The target is the protein component of ribonuclease P from an unclassified gammaproteobacterium: MLYKFQPYRRLKKNKDFRSVLSKSQKVSQAYLLAVYQTNDRPNARLGVAVSKRVAKLAVARNRIKRVIRESFRLSQNQLPTIDIVVIVRSEGGNADKKRLRETIDKLWKKLTVPLQLP

The starting binder is an 89-residue helical miniprotein: MTEKEKKILKEGKKILKKALKDLEKIEKLMDKGSKDSEKELWKTYDAVEKLFEILEEVGNESEEFKKLFKEVIWAYADADDLLDEAEEQ

The predicted pose of the binder on its target:
Amino acid sequence: MLYKFQPYRRLKKNKDFRSVLSKSQKVSQAYLLAVYQTNDRPNARLGVAVSKRVAKLAVARNRIKRVIRESFRLSQNQLPTIDIVVIVRSEGGNADKKRLRETIDKLWKKLTVPLQLP
Amino acid sequence: MTEKEKKILKEGKKILKKALKDLEKIEKLMDKGSKDSEKELWKTYDAVEKLFEILEEVGNESEEFKKLFKEVIWAYADADDLLDEAEEQ
């Protein structure tokens, strides 16, 4: 079964997140910063922010976000059930699409629960 | 923590509190189709982005700074998500 047709889940409603902010954990991979926390939902959810210092034009920021969102969509069934925000810092503006994809895939690996072998 | 860092923390909390209130109002206006919401959204986004950058640069490890930084990260994502929604319409 290919999961690439499954839509990714977006973070909404900052009010829900304020009650659990003390439980949030932080992880970095190069120019990506992420904060995440467990949720009560059947799936992981993603929020993305891209600094205007990375890309001033909305279309350019949206290109960067779509790389991250596509990687998330392909990885979401392997992630724990977390709400995660990924922020692309200014150094990300020098990264091409391939490097950005490699960087975000490494970030997911830090969060992926490894298979347990007997 | 330095006096400069204490001042940043105090001002940062005020900026975040206002930004969260403004984001809530903006979301309601966008649900009603108001074009004025987009201008206010950009102002709020810029304020949150600037606060994020200041806190990241300061990098203080006190629990108060870490809590504010996490709250700002979530607000930043909320503002960015609303921008996506506005630009898709």
């Amino acid at each position: 079964m290919l999961y690439k047709f499954q839509p990714y889940r977006r973070l909404k409603k900052n009010k829900d997140f304020r009650s659990v902010l003390s439980k949030s954990q932080k992880v970095s991979q190069a120019y990506l910063l992420a904060v995440y926390q467990t949720n009560d939902r059947p799936n992981a959810r993603l929020g993305v922010a891209v600094s205007k210092r990375v890309a001033k034009l909305a279309v350019a920021r949206n290109r960067i976000k779509r790389v991250i969102r596509e990687s998330f969509r392909l990885s979401q069934n392997q992630l724990p059930t977390i709400d995660i925000v990924v922020i692309v810092r200014s150094e990300g503006g020098n990264a091409d699409k391939k490097r950005l994809r490699e960087t975000i895939d490494k970030l997911w690996k830090k969060l992926t629960v490894p298979l347990q072998l007997p | 923590m330095t006096e400069k860092e204490k001042k940043i923390l105090k001002e940062g909390k005020k900026i975040l509190k206002k930004a969260l209130k403004d984001l809530e109002k903006i979301e309601k206006l966008m649900d009603k189709g108001s074009k004025d919401s987009e201008k206010e959204l950009w102002k709020t986004y810029d304020a949150v982005e600037k606060l994020f950058e200041i806190l990241e640069e300061v990098g203080n490890e006190s629990e108060e700074f870490k809590k504010l930084f996490k709250e700002v990260i979530w607000a930043y994502a909320d503002a960015d998500d609303l921008l996506d929604e506005a630009e898709e319409q």

The site centres on target strands carrying the nonpolar Leu33, Val35, Ala49, Val85 and Ile87, bordered by positive residues such as Arg10, Lys52, Lys65 and Arg89. The binder meets it mainly with its second and third helices. All structures and changes in binding here are computed, not measured. Each candidate is built from and compared with the best design so far, called the reference.

Leu20 to Glu, Ala77 to Asn and Asp78 to Gly: gain, loss, or wash? Binder Leu20 grazes target Asn14 and Arg18, Ala77 rests on target Val85, and Asp78 has no stable partner. A predicted loss. The candidate cannot be placed reliably, so its contacts are unknown. Asn may crowd a nonpolar spot, or Gly may loosen the third helix, but neither is tested alone.

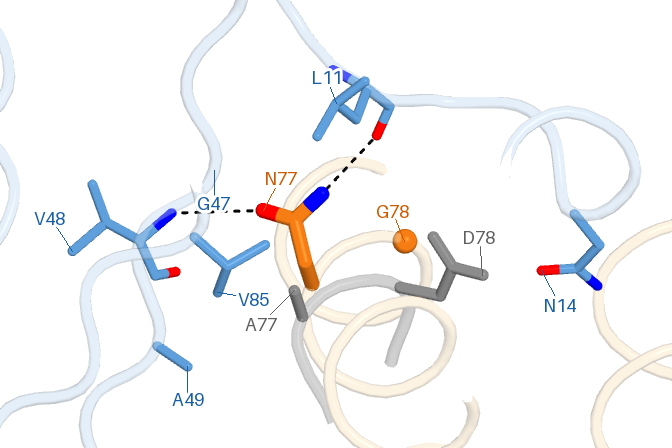
Ala77 to Asn and Asp78 to Gly near target Leu11, Gly47 and Val85, with old side chains gray, new ones orange and target residues blue. Only one of the repeated predictions is pictured each time, with dashes for its possible hydrogen bonds; the description keeps to bonds found in a majority of the models.

Do Leu41 to Ala, Lys70 to Tyr and Glu71 to Met reduce affinity? Binder Leu41 makes no lasting target contact, Lys70 hydrogen-bonds to the backbone of target Ser24, and Glu71 pairs with target Arg18 while touching Leu21. No, predicted affinity rises, and this becomes the reference. Tyr70 lies against target Ser24 and Val35, Met71 keeps Leu21 without the salt bridge, and Ala41 stays out of contact. More nonpolar coverage may help, though no single mutation can take the credit.

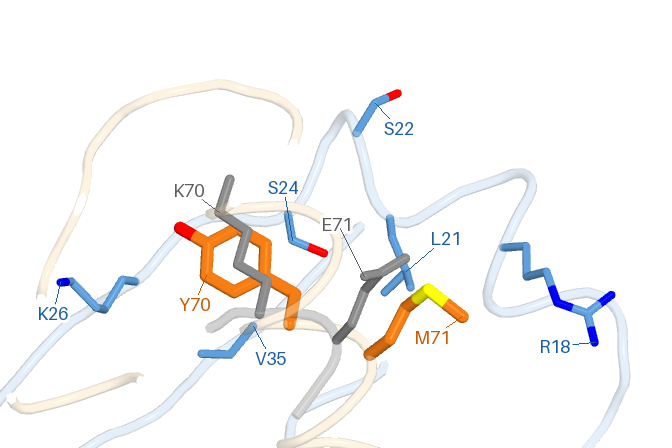
Lys70 to Tyr and Glu71 to Met beside target Arg18, Leu21, Ser24 and Val35.

Should the Tyr45 to His candidate bind worse than the reference? This second-helix tyrosine hydrogen-bonds to the backbone of target Val50 and leans on Lys52. No, it is expected to bind about the same, and Tyr stays. The shorter His only brushes those residues, suggesting that the hydrogen bond is dispensable.

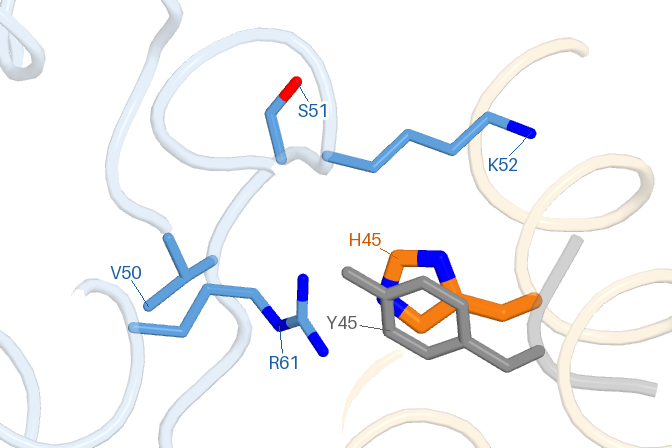
Tyr45 to His beside target Val50 and Lys52.

Is the binder improved by Tyr70 to Asn, which removes the ring lying against target Ser24 and Val35? It appears not; predicted binding hardly changes, and Tyr remains. Asn touches target Leu21 and hydrogen-bonds to its backbone, perhaps a fair exchange for the ring's contacts.

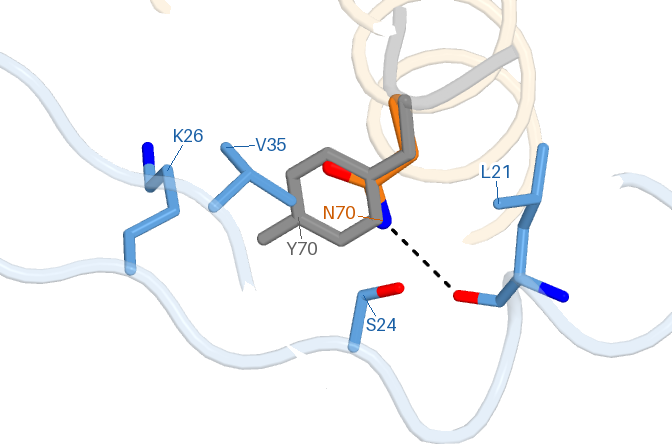
Tyr70 to Asn with target Leu21, Ser24 and Val35.

Is Ile73 to Gln a gain, a loss, or a wash? This third-helix isoleucine sits on target Val35, Val85 and Ile87. A large predicted loss, so it is dropped. No reliable bound arrangement emerges. Burying a polar amide among side chains that offer no hydrogen bonds is probably costly.

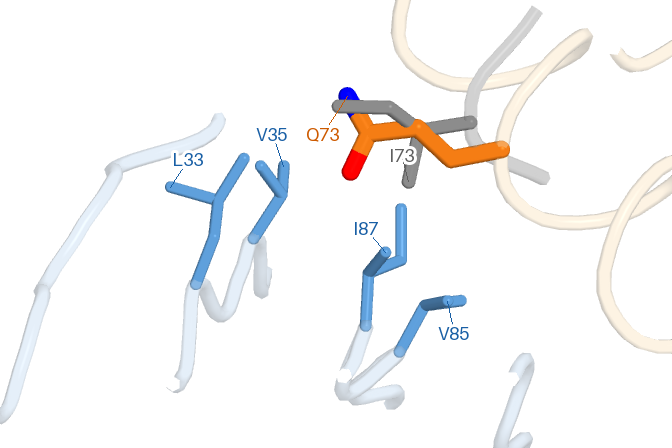
Ile73 to Gln facing target Val35, Val85 and Ile87.

Does Glu85 to Ala, which removes a salt bridge to target Arg10, reduce affinity? No, computed affinity stays about level, and the reference stands. Ala has no steady partner. Elsewhere, binder Glu87 gains a bridge to target Arg61, which may compensate, while binder Glu49 loses its packing against target Ser51.

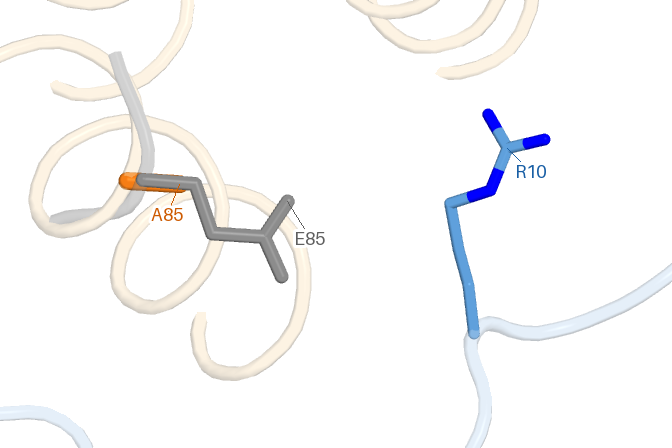
Glu85 to Ala beside target Arg10.

Should Ile73 to Phe, enlarging the side chain over target Val35, Val85 and Ile87, make binding worse? Yes, it is predicted to be worse than the reference and is set aside. Phe keeps those partners and adds target Leu33 and Ala34. More contact need not mean a better fit: the ring may be too bulky for the helix to settle.

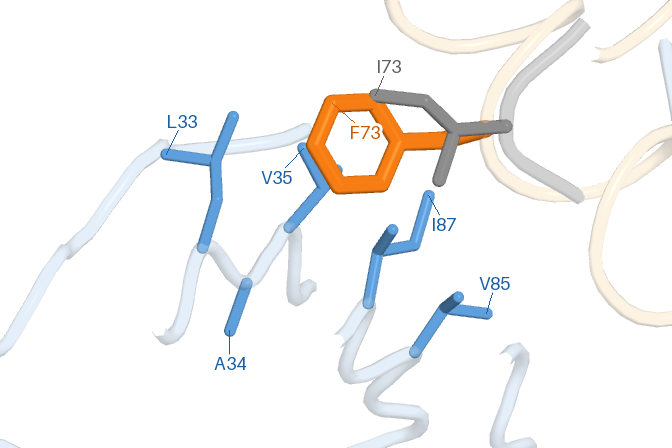
Ile73 to Phe among target Leu33, Ala34, Val35, Val85 and Ile87.

Is the binder improved by Trp74 to Phe? The third-helix tryptophan touches target Leu11, Gln37, Asp83 and Val85. It appears so; modelled binding strengthens, and this becomes the reference. Phe retains Leu11 and Val85 and trades the polar partners for target Val20. A smaller, wholly nonpolar ring may suit this hollow better.

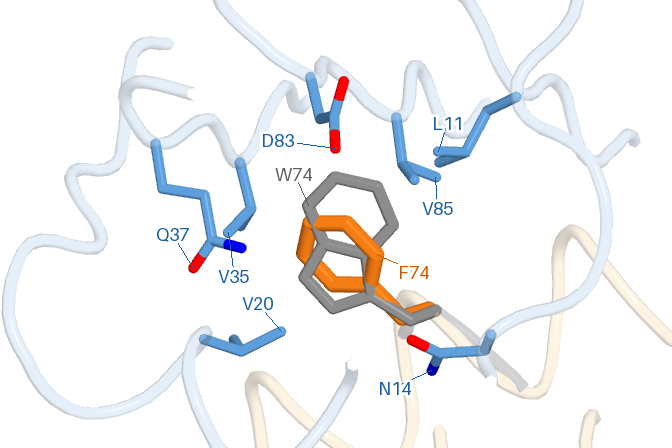
Trp74 to Phe among target Leu11, Val20, Gln37, Asp83 and Val85.

Ile73 to Ala, shortening the side chain on target Val35, Val85 and Ile87: gain, loss, or wash? A predicted gain, carried into the reference. Ala touches only Val35, but binder Tyr70 now reaches target Gln25, Phe74 reaches target Gln37, and Glu87 pairs with target Arg61. A small nonpolar residue probably lets the helix seat better, avoiding both the bulk of Phe and the polarity of Gln.

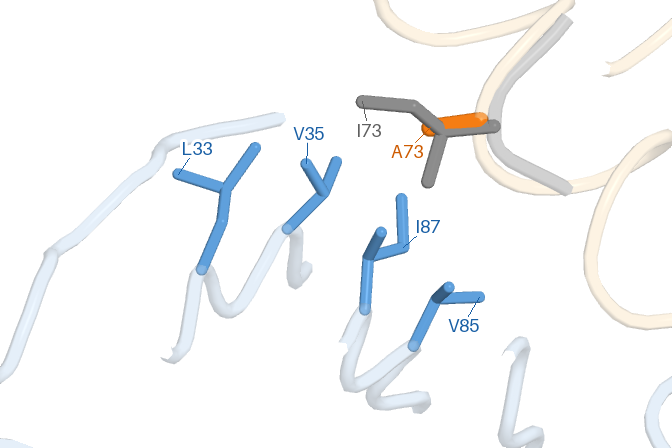
Ile73 to Ala opposite target Val35, Val85 and Ile87.

Does Asp80 to Thr reduce affinity? This third-helix aspartate touches target Ala49, hydrogen-bonds to the Val50 backbone and forms a salt bridge with Lys65. No, the prediction is much the same, and Asp is retained. Thr keeps only Ala49. Binder Asp81 switches from target Arg10 to Lys65 and Arg69, and binder Asp84 meets target Arg61, although binder Glu27 loses target Lys13. Neighbouring acids seem able to cover for the missing charge.

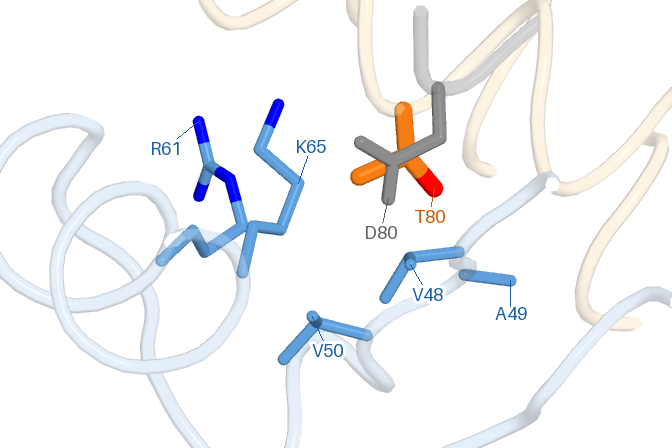
Asp80 to Thr near target Ala49, Val50 and Lys65.

Should the Asp78 to Phe candidate bind worse, given that the aspartate only skims target Lys12 and Lys13? No, it is expected to match the reference, which stays. Phe lies against target Lys13, Asn14 and Phe17, while binder Phe74 loses target Gln37. Extra packing at this edge apparently brings little net benefit.

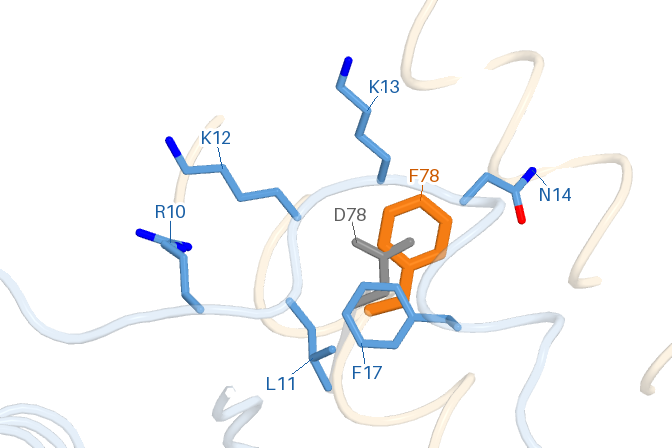
Asp78 to Phe near target Lys12, Lys13, Asn14 and Phe17.

Is the binder improved by Phe52 to Val, Glu53 to Leu and Glu56 to Asp? On the second helix, Phe52 covers target Leu33 and Ile87, while the glutamates pair with target Arg53 and Arg89, respectively. It appears not; predicted binding worsens, and the reference holds. Val52 scarcely reaches Ile87, and Leu53 merely grazes Arg53. Asp56 keeps Arg89 and adds target Lys26 and Leu33, with other contacts shifting elsewhere. Losing the ring or the Arg53 bridge could be responsible, but the effects cannot be separated.

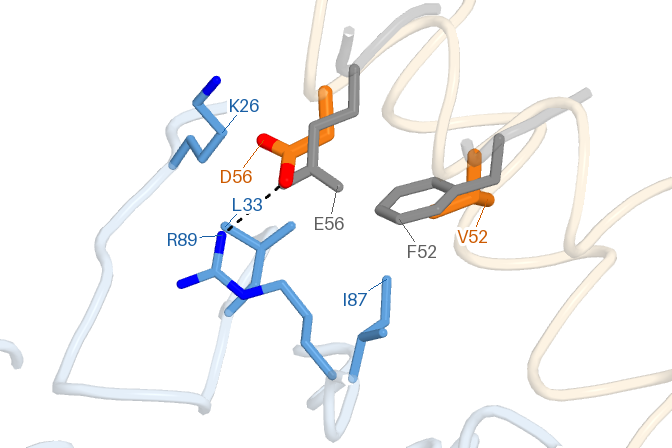
Glu56 to Asp and Phe52 to Val with target Lys26, Leu33, Ile87 and Arg89.

Are Leu23 to Glu, Phe69 to Tyr and Asp78 to Tyr a gain, a loss, or a wash? The old residues touch the target only lightly: Leu23 at Lys13, Phe69 at Lys26 and Leu33, and Asp78 at Lys12 and Lys13. A predicted wash, so none is kept. Tyr69 settles against target Lys26 and Tyr78 against target Lys12, while Glu23 finds no partner. Binder Glu27 loses its bridge to target Lys13, possibly cancelling the new packing.

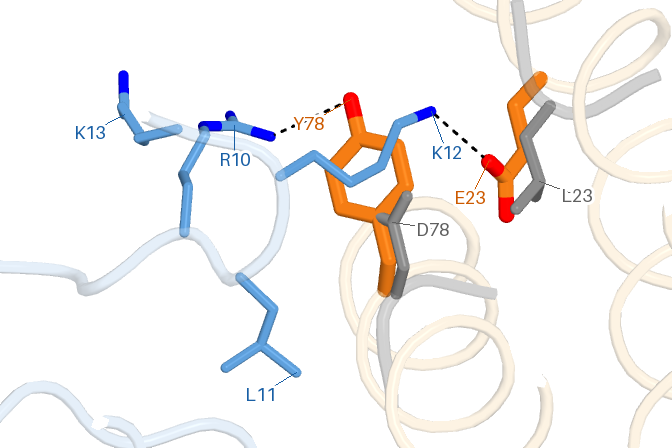
Asp78 to Tyr and Leu23 to Glu beside target Lys12 and Lys13.

Does Tyr70 to Ser reduce affinity, now that the ring spans target Ser24, Gln25 and Val35? No, modelled affinity is about the same, and Tyr stays. Ser hydrogen-bonds to Ser24. Together with the Asn result, this suggests that the position does not need a ring.

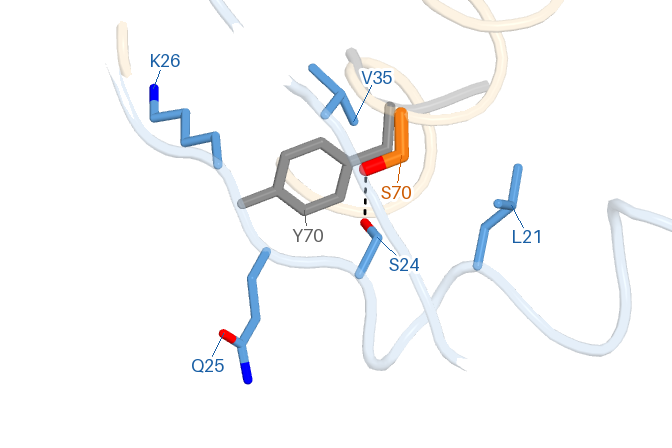
Tyr70 to Ser with target Ser24, Gln25 and Val35.

Should Glu87 to Ala bind worse, given the glutamate's salt bridge to target Arg61? No, it is predicted to be on a par with the reference, which is retained. Ala makes no lasting contact, but binder Tyr45 and Asp80 take up Arg61, with Asp80 giving up its packing against target Lys65. The arginine's alternative partners may explain the tolerance.

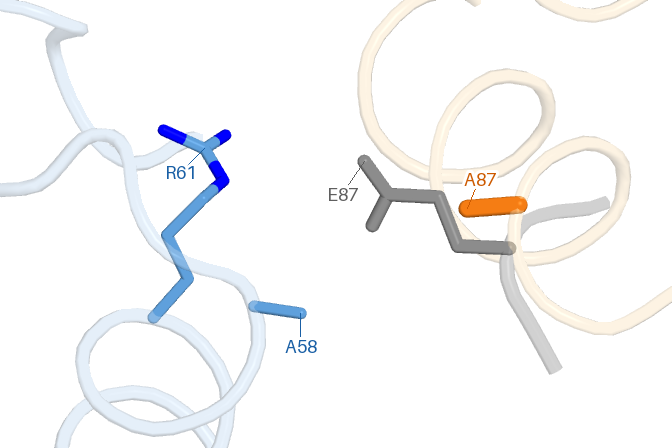
Glu87 to Ala near target Ala58 and Arg61.

Is the binder improved by Tyr45 to Glu? Here the tyrosine hydrogen-bonds to the backbone of target Val50 and Lys52 and rests against that lysine. It appears not; computed binding is essentially unchanged, and Tyr is kept. Glu forms a salt bridge with Lys52, which may offset the lost hydrogen bonds. Binder Glu49 and Asp80 also lose packing against target Lys52 and Lys65, respectively.

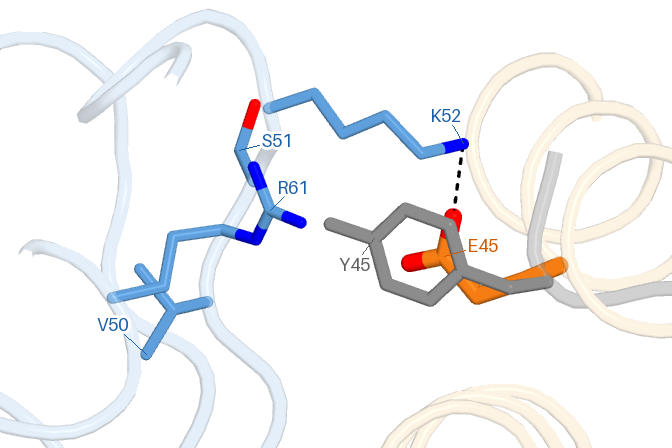
Tyr45 to Glu beside target Val50 and Lys52.

The best design overall carries Leu41 to Ala, Lys70 to Tyr, Glu71 to Met, Ile73 to Ala and Trp74 to Phe, and is predicted to bind far better than the start: MTEKEKKILKEGKKILKKALKDLEKIEKLMDKGSKDSEKEAWKTYDAVEKLFEILEEVGNESEEFKKLFYMVAFAYADADDLLDEAEEQ

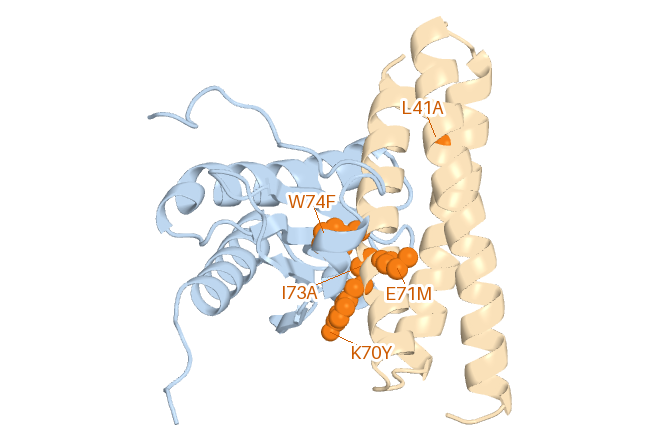
The final complex, with the target pale blue, the binder pale orange and side chains that differ from the start as orange spheres.

The predictions favor a binder whose third helix fits closely over the target's nonpolar strands. The clearest preferences are a small nonpolar Ala at binder position 73 and Phe rather than Trp at 74. Binder Tyr76 and Ala77 extend this patch, and Phe52 joins it from the second helix. Keeping Phe52, Glu53 and Ala77 looks prudent, although they change only within losing combinations. Met71 likewise has support only as part of a winning one.

Around that core, the models pair acidic binder residues, including 46, 53, 56, 80, 81 and 84, with the target's lysines and arginines. The charge at 80, 85 or 87 can be removed singly at little predicted cost, and positions 45, 70 and 78 accept quite different side chains. What the predictions most clearly disfavor is a bulky ring or, above all, a polar amide at position 73.